The nanobody in these designs covered a helical face of its target and the edge of a neighbouring strand. The target was an addiction module toxin of the RelE/StbE family from the Patescibacteria group, possibly one domain of the full protein.

Target sequence: MKFQIALKPKAEKELEKLPKADYYRILSAFSILSNNPFIGKKMLGEYYGCYNYRVWPYRIIYQIDKKQLFVLVLQVGHRQGIYK

Starting nanobody: QVQLVESGGGLVQAGGSLRLSCTASGYTSSIYATAWYRQAPGKERELVAAIGSGGSTYYADSVKGRFTISRDNTKNTVSLQMDSLKPEDTAVYYCNAALKLGRGIILRFFWGQGTQVTVSS

Structure prediction before any mutation:
Amino acid sequence: MKFQIALKPKAEKELEKLPKADYYRILSAFSILSNNPFIGKKMLGEYYGCYNYRVWPYRIIYQIDKKQLFVLVLQVGHRQGIYK
Amino acid sequence: QVQLVESGGGLVQAGGSLRLSCTASGYTSSIYATAWYRQAPGKERELVAAIGSGGSTYYADSVKGRFTISRDNTKNTVSLQMDSLKPEDTAVYYCNAALKLGRGIILRFFWGQGTQVTVSS
Repeated sequence: MKFQIALKPKAEKELEKLPKADYYRILSAFSILSNNPFIGKKMLGEYYGCYNYRVWPYRIIYQIDKKQLFVLVLQVGHRQGIYK
Repeated sequence: QVQLVESGGGLVQAGGSLRLSCTASGYTSSIYATAWYRQAPGKERELVAAIGSGGSTYYADSVKGRFTISRDNTKNTVSLQMDSLKPEDTAVYYCNAALKLGRGIILRFFWGQGTQVTVSS
């Protein structure tokens, strides 16, 4: 069962800024999440209903749509900066 | 959609070489990146090398300097040249294609079935 990965504009811009080695590491994480997005950690507070998946030093913040089978990636950023 | 077929695996002595090939068919014009992964028994699948449509490459530290990824767009083929092979390189090697759809806001991934590489002492 595969999920499609959909990128919000913020996440798309963040990906474009990554060093190329890190970009490929994030892309690899998307491939993993496409196969099973439930391996991420549920988030609380402001990000209630979202998940995060770590690709040190980055986090991927996303939502899962089980009915439409897609993962909506909201942010991809350095751990300390992701709260902005 | 996209089908990926790996080839070139086999048994080789330590220090030897193998060349893996991954040939894509179907809607290949949307492939943005192609990567090789490997998985040894009892271990997680790991990214080995990747090549983007613009030609940029990535190598895991464990293979850097020994493996070379390359692309032949005329045959929709991505190859992994593996030199100076070690027993630790023994694994099933998988090809993965990343596709960009909708001006790059939708990503889909396709996997091949894998090819076994065994490196003996």

Nothing was measured: the structures were predicted, and each outcome came from comparing computed interfaces. Residues are numbered sequentially along each chain, without an antibody numbering scheme. All substitutions were in the binder, and each design was built on and compared with the best so far, called the incumbent.

## Design 1: positions 56 and 58

S56->R and Y58->G were made together in CDR2. The serine had touched target K20 and hydrogen-bonded to target Y24 through both backbone and side chain, while the tyrosine had rested against target A21, Y24 and R25. The design scored below the incumbent. R56 kept only the backbone bond, and G58 hardly reached Y24. Either loss could have contributed.

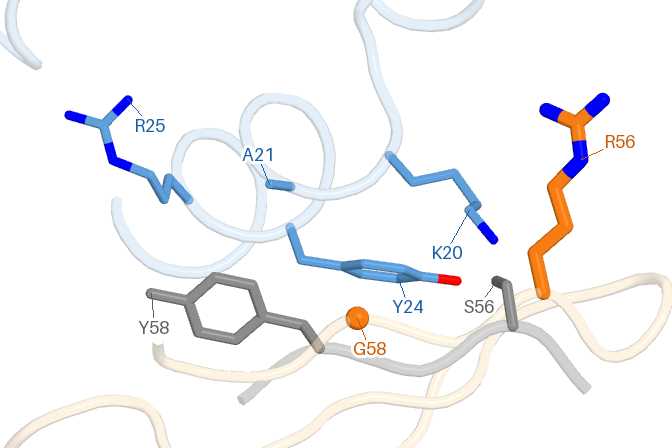
S56->R and Y58->G near target K20, A21, Y24 and R25, with old side chains gray, new ones orange and target residues blue. Each close-up shows one of several predicted models, with close polar atoms joined by dashes; the text goes by what most predictions agree on, which may be fewer bonds.

## Design 2: positions 58 and 109

Y58->F removed a hydroxyl from the ring beside target A21, Y24 and R25. F109->Y added one to a CDR3 ring that had lain against target L27, F30, S31 and S34. The result was a large predicted loss. The binder could not be placed reliably, so there were no contacts to tell the two substitutions apart.

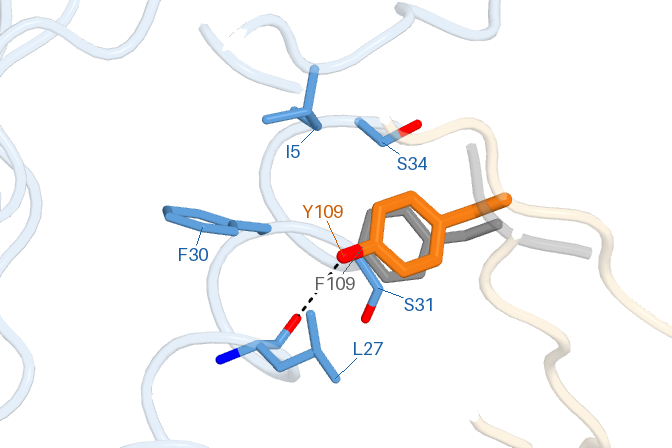
F109->Y with target I5, L27, F30, S31 and S34.

## Design 3: position 109

F109->Y was then made alone, at the same contact with target L27, F30, S31 and S34. It scored far below the incumbent, again without a dependable binding mode. This substitution was therefore enough to explain design 2. The hydroxyl may have been too bulky or too polar for a snug, partly hydrophobic site.

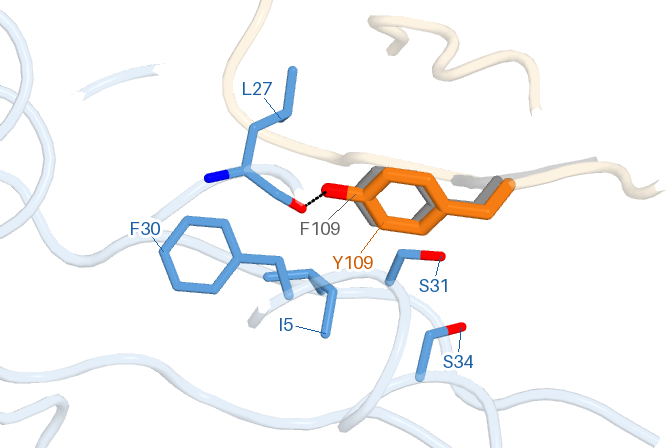
F109->Y beside target I5, L27, F30, S31 and S34.

## Design 4: positions 32 and 109

Y32->D replaced a CDR1 residue that had touched and hydrogen-bonded to target Y23, and F109->I replaced the ring on the target helix. A predicted loss followed. D32 kept a hydrogen bond to Y23 but not the packing, and I109 reached target S31 and S34 but neither L27 nor F30. Binder Y37 also lost its bond to target S28. Thinner packing at either substituted position was a plausible cause.

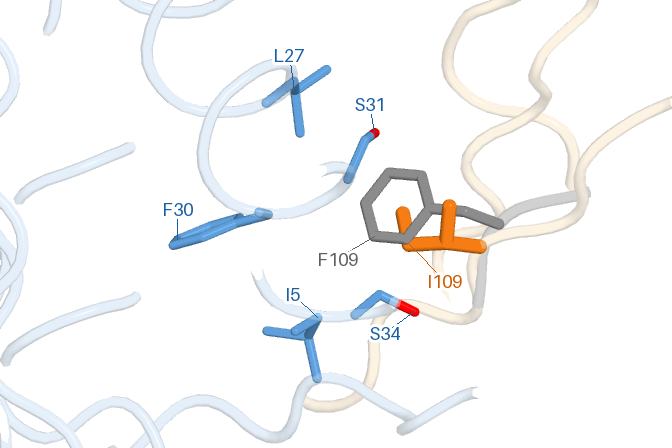
F109->I with target I5, L27, F30, S31 and S34.

## Design 5: position 109

F109->P put proline in place of the ring that had met target L27, F30, S31 and S34. The design fell far below the incumbent, and its position on the target was uncertain. Proline offers much less surface and restricts the backbone, so it may have both emptied the site and distorted CDR3.

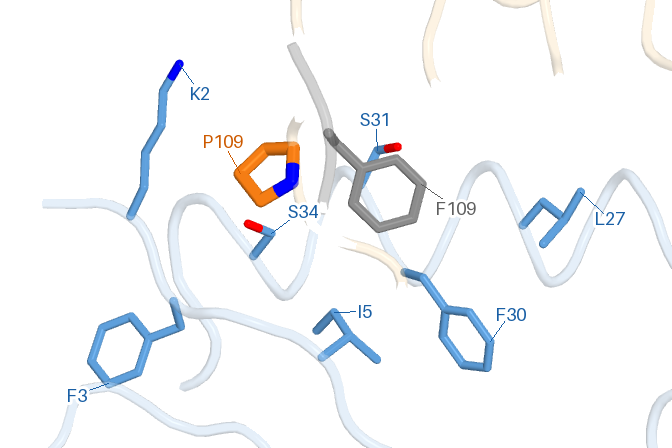
F109->P among target K2, F3, I5, L27, F30, S31 and S34.

## Design 6: position 107

L107->F changed a CDR3 residue that had paired backbone to backbone with target I5 and touched the side chains of I5 and F30. It scored above the incumbent and was carried forward. F107 kept the backbone bond and now contacted target L7, L15, L27 and F30. The larger ring probably filled the hydrophobic space between strand and helices more completely.

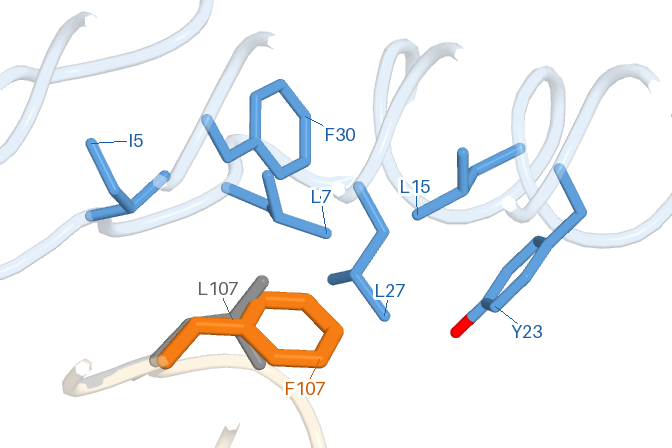
L107->F among target I5, L7, L15, Y23, L27 and F30.

## Design 7: position 101

L101->R altered a CDR3 residue that had made no lasting contact with the target. The outcome was a predicted loss. Arginine found no regular partner either, so the contacts did not explain the result.

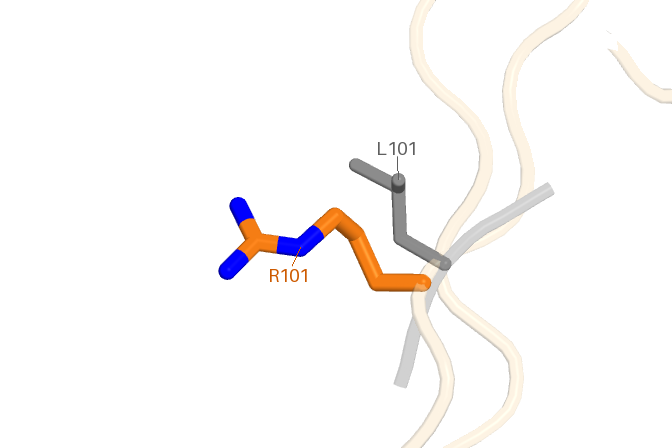
L101->R, with no target residue near enough to be drawn.

## Design 8: position 54

G54->D added an acidic side chain in CDR2, where glycine had not consistently touched the target. This brought a predicted gain, and the design became the incumbent. D54 formed a salt bridge with target K20, the likely source of the gain, although binder F107 lost touch with target L15.

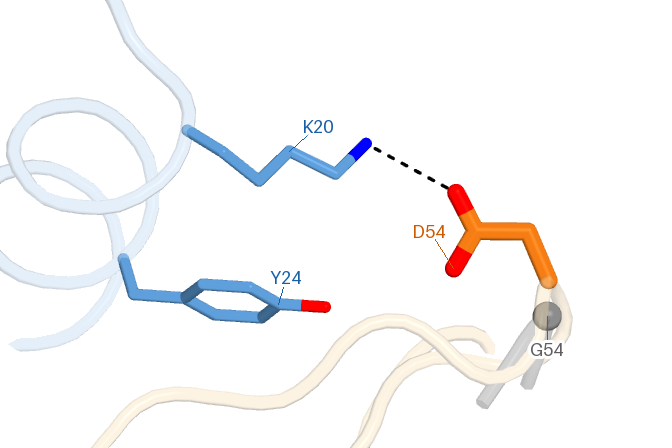
G54->D beside target K20 and Y24.

## Design 9: positions 56 and 101

S56->L replaced the serine that had touched target K20 and bonded to target Y24, while L101->Y changed a residue away from the interface. Together they scored below the incumbent. L56 kept the K20 contact and the backbone bond but had no hydroxyl to offer Y24, and Y101 stayed clear of the target. The missing side-chain bond was a likely cause, though position 101 could also have mattered.

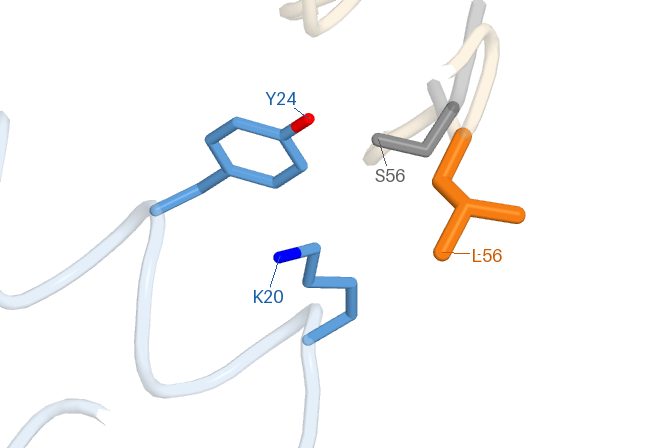
S56->L with target K20 and Y24.

## Design 10: positions 56 and 108

S56->Y enlarged the residue beside target K20 and Y24, and R108->G removed a CDR3 side chain that had lain against target Q4. The predicted loss was large. Y56 touched K20 and Y24 and bonded to the backbone of target A21, but the hydrogen bonds from binder positions 52 and 56 to Y24 disappeared. G108 lost Q4. A displaced CDR2, a looser CDR3 or both may have been responsible.

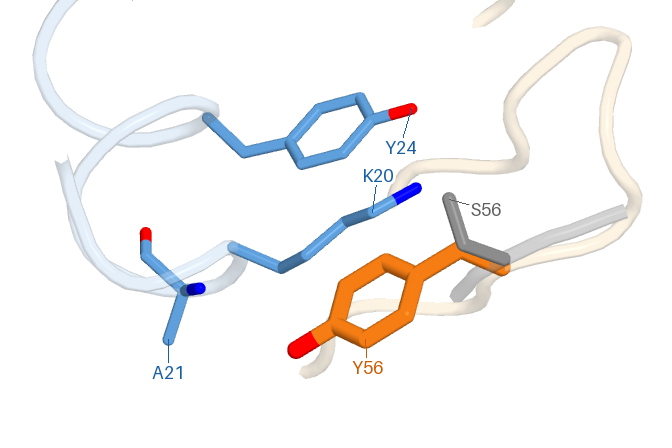
S56->Y near target K20, A21 and Y24.

## Design 11: positions 51 and 56

I51->T changed a CDR2 residue that had only grazed target Y24, and S56->P replaced the serine bonded to that tyrosine. The design scored far below the incumbent. Neither new residue stayed in contact with the target. Binder G52 lost its bond to Y24, and binder D54 its salt bridge to target K20. Proline has no backbone NH and may have reshaped the loop, although its effect was not isolated.

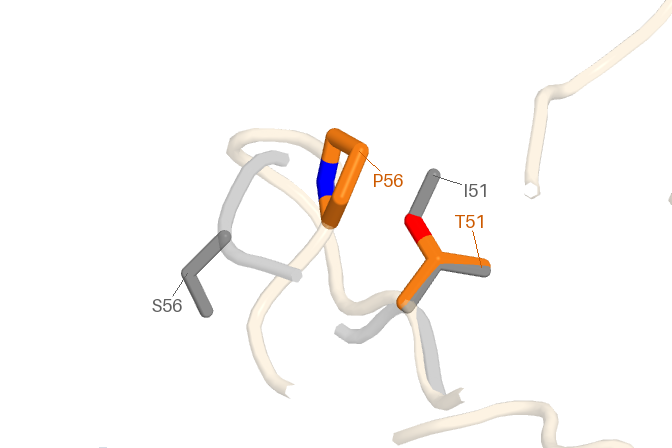
S56->P and I51->T, with the old binder laid onto the new pose and no target residue close enough to be drawn.

## Design 12: position 54

D54->S exchanged the partner of target K20 for a small neutral residue. The substitution gave a predicted loss. S54 made no persistent target contact, supporting the inference that the charge pair had driven the gain in design 8.

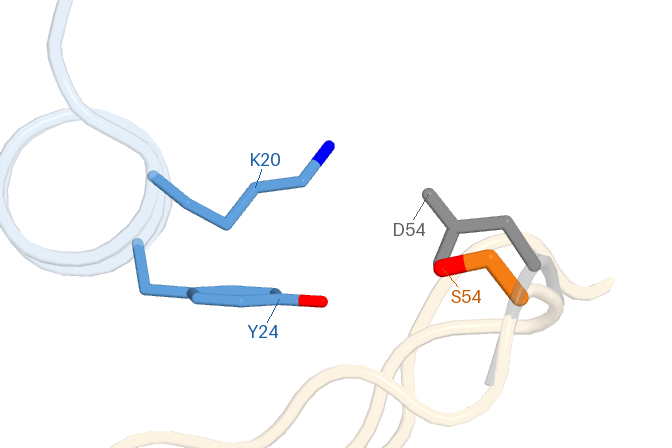
D54->S beside target K20 and Y24.

## Design 13: positions 106 and 107

I106->Y changed a CDR3 residue that had touched target Q4. F107->L restored the original leucine where the ring had met target L7, L27 and F30. The pair scored below the incumbent. Y106 touched target Q4 and A6, while L107 returned to target I5 and F30, and binder Y32 lost its bond to target Y23. Given design 6, the smaller side chain at 107 was the likelier cause.

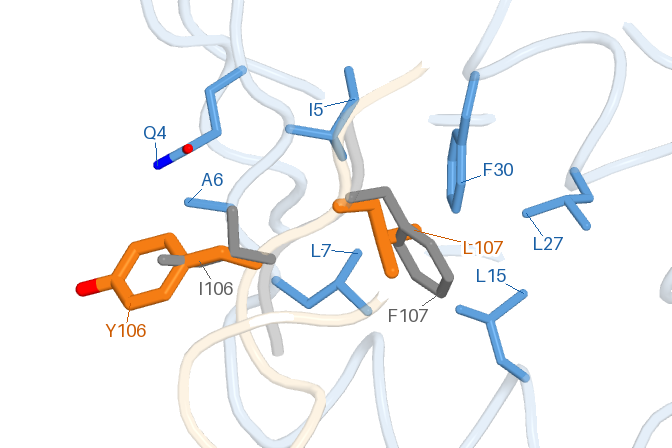
F107->L and I106->Y with target Q4, I5, A6, L7, L15, L27 and F30.

## Design 14: positions 32 and 109

Y32->F took the hydroxyl from a residue that had bonded to target Y23 and touched both Y23 and L27. F109->H put a smaller, more polar ring against target L27, F30, S31 and S34. A large predicted loss resulted. F32 kept its packing without the hydrogen bond, and H109 retained only S31. The latter fitted the earlier results at 109, but both substitutions may have contributed.

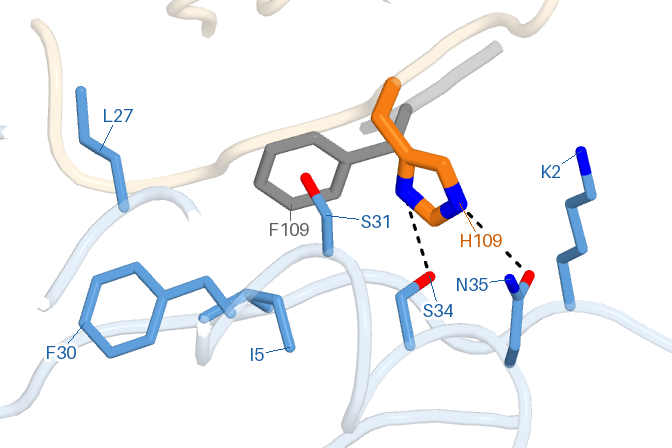
F109->H among target K2, I5, L27, F30, S31, S34 and N35.

## Design 15: positions 32 and 51

Y32->E replaced the tyrosine that had bonded to target Y23 and rested on Y23 and L27. I51->Y enlarged a residue that had just brushed target Y24. The design scored above the incumbent and replaced it. E32 kept both the bond and the packing with Y23, whereas the shorter aspartate of design 4 had kept only the bond. Y51 remained marginal. Binder A33 gained contact with Y24 and binder F107 regained target L15, while binder A98 and F109 lost L27. The binder may have settled differently, but neither substitution could be credited alone.

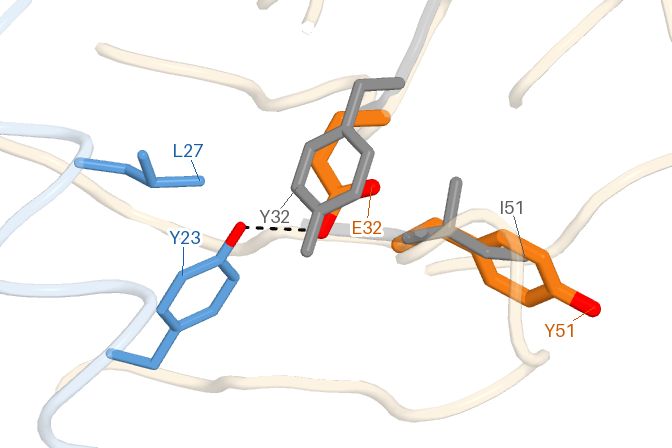
Y32->E and I51->Y with target Y23 and L27.

## Design 16: position 56

S56->T added a methyl group to the serine, whose remaining contact was a hydrogen bond to target Y24. The design scored about level with the incumbent, and serine stayed. T56 kept the bond, suggesting that either small hydroxyl side chain could serve.

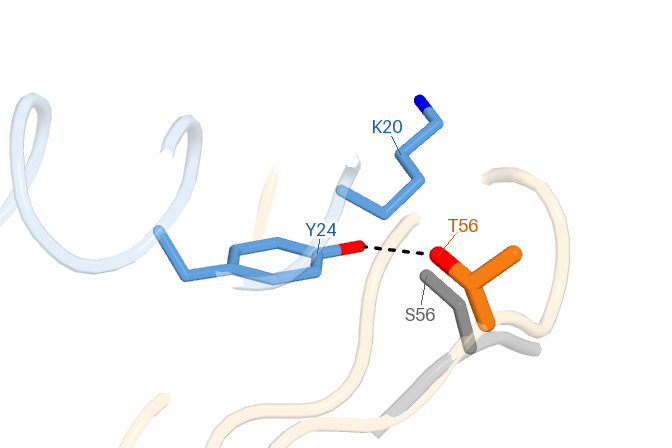
S56->T near target K20 and Y24.

## Design 17: position 58

Y58->F was made alone, on the ring lying against target A21, Y24 and R25. There was no clear predicted change, and tyrosine was retained. F58 kept the same contacts, so the ring appeared to matter more than its hydroxyl.

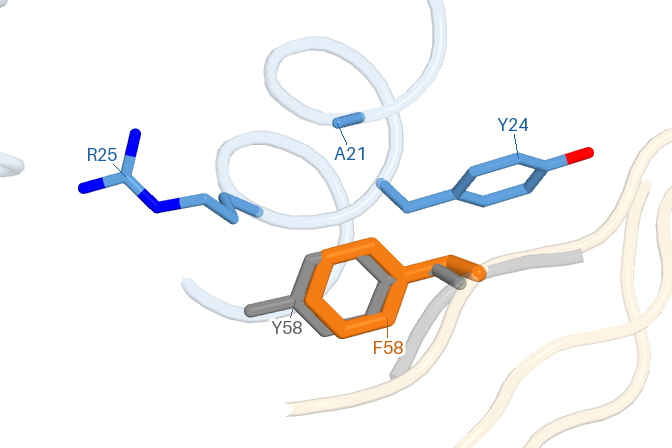
Y58->F with target A21, Y24 and R25.

## Design 18: position 56

S56->W replaced the serine bonded to target Y24 with a bulky aromatic residue. It scored below the incumbent. W56 touched target K20, A21 and Y24, but the hydrogen bonds from binder positions 52 and 56 to Y24 were gone. The added surface apparently did not make up for them.

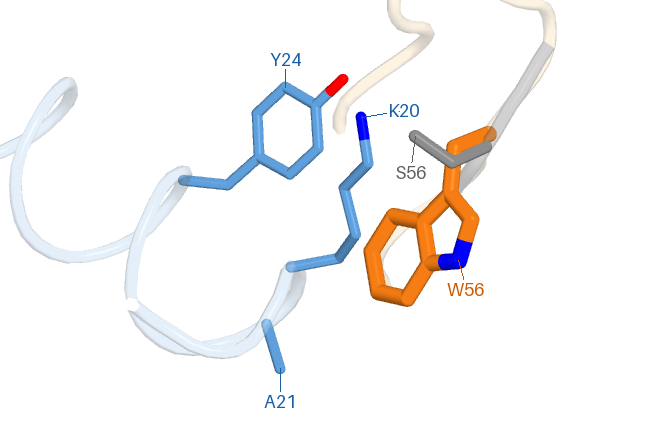
S56->W beside target K20, A21 and Y24.

## The resulting interface

Design 15 was the best overall, carrying Y32->E, I51->Y, G54->D and L107->F. It scored far above the starting nanobody, and its interface was predicted with confidence.

Final nanobody: QVQLVESGGGLVQAGGSLRLSCTASGYTSSIEATAWYRQAPGKERELVAAYGSDGSTYYADSVKGRFTISRDNTKNTVSLQMDSLKPEDTAVYYCNAALKLGRGIIFRFFWGQGTQVTVSS

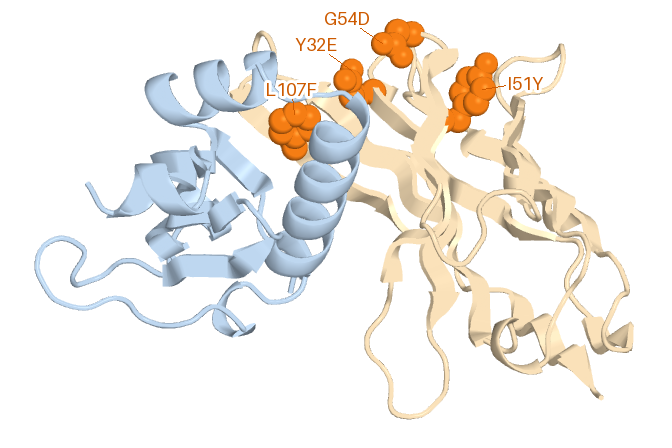
The whole final complex, with the target pale blue, the binder pale orange and side chains that differ from the start as orange spheres.

In CDR3, the predictions favored phenylalanine at 107, set among target L7, L15, L27 and F30, and at 109, against target F30, S31 and S34. The backbones of binder 105 and 107 paired with target L7 and I5 along the strand edge.

Around target Y24, they favored serine or threonine at binder 56, an intact backbone bond from binder G52 and an aromatic ring at 58. Aspartate at 54 complemented target K20. Glutamate at 32, tested only with tyrosine at 51, preserved the bond to target Y23, and framework Y37 bonded to target S28.

The predictions argued against replacing binder F109, putting bulky residues or proline at 56, shrinking F107 or removing the charge at 54. Several of these patterns rested partly on paired substitutions, and all remained untested by experiment.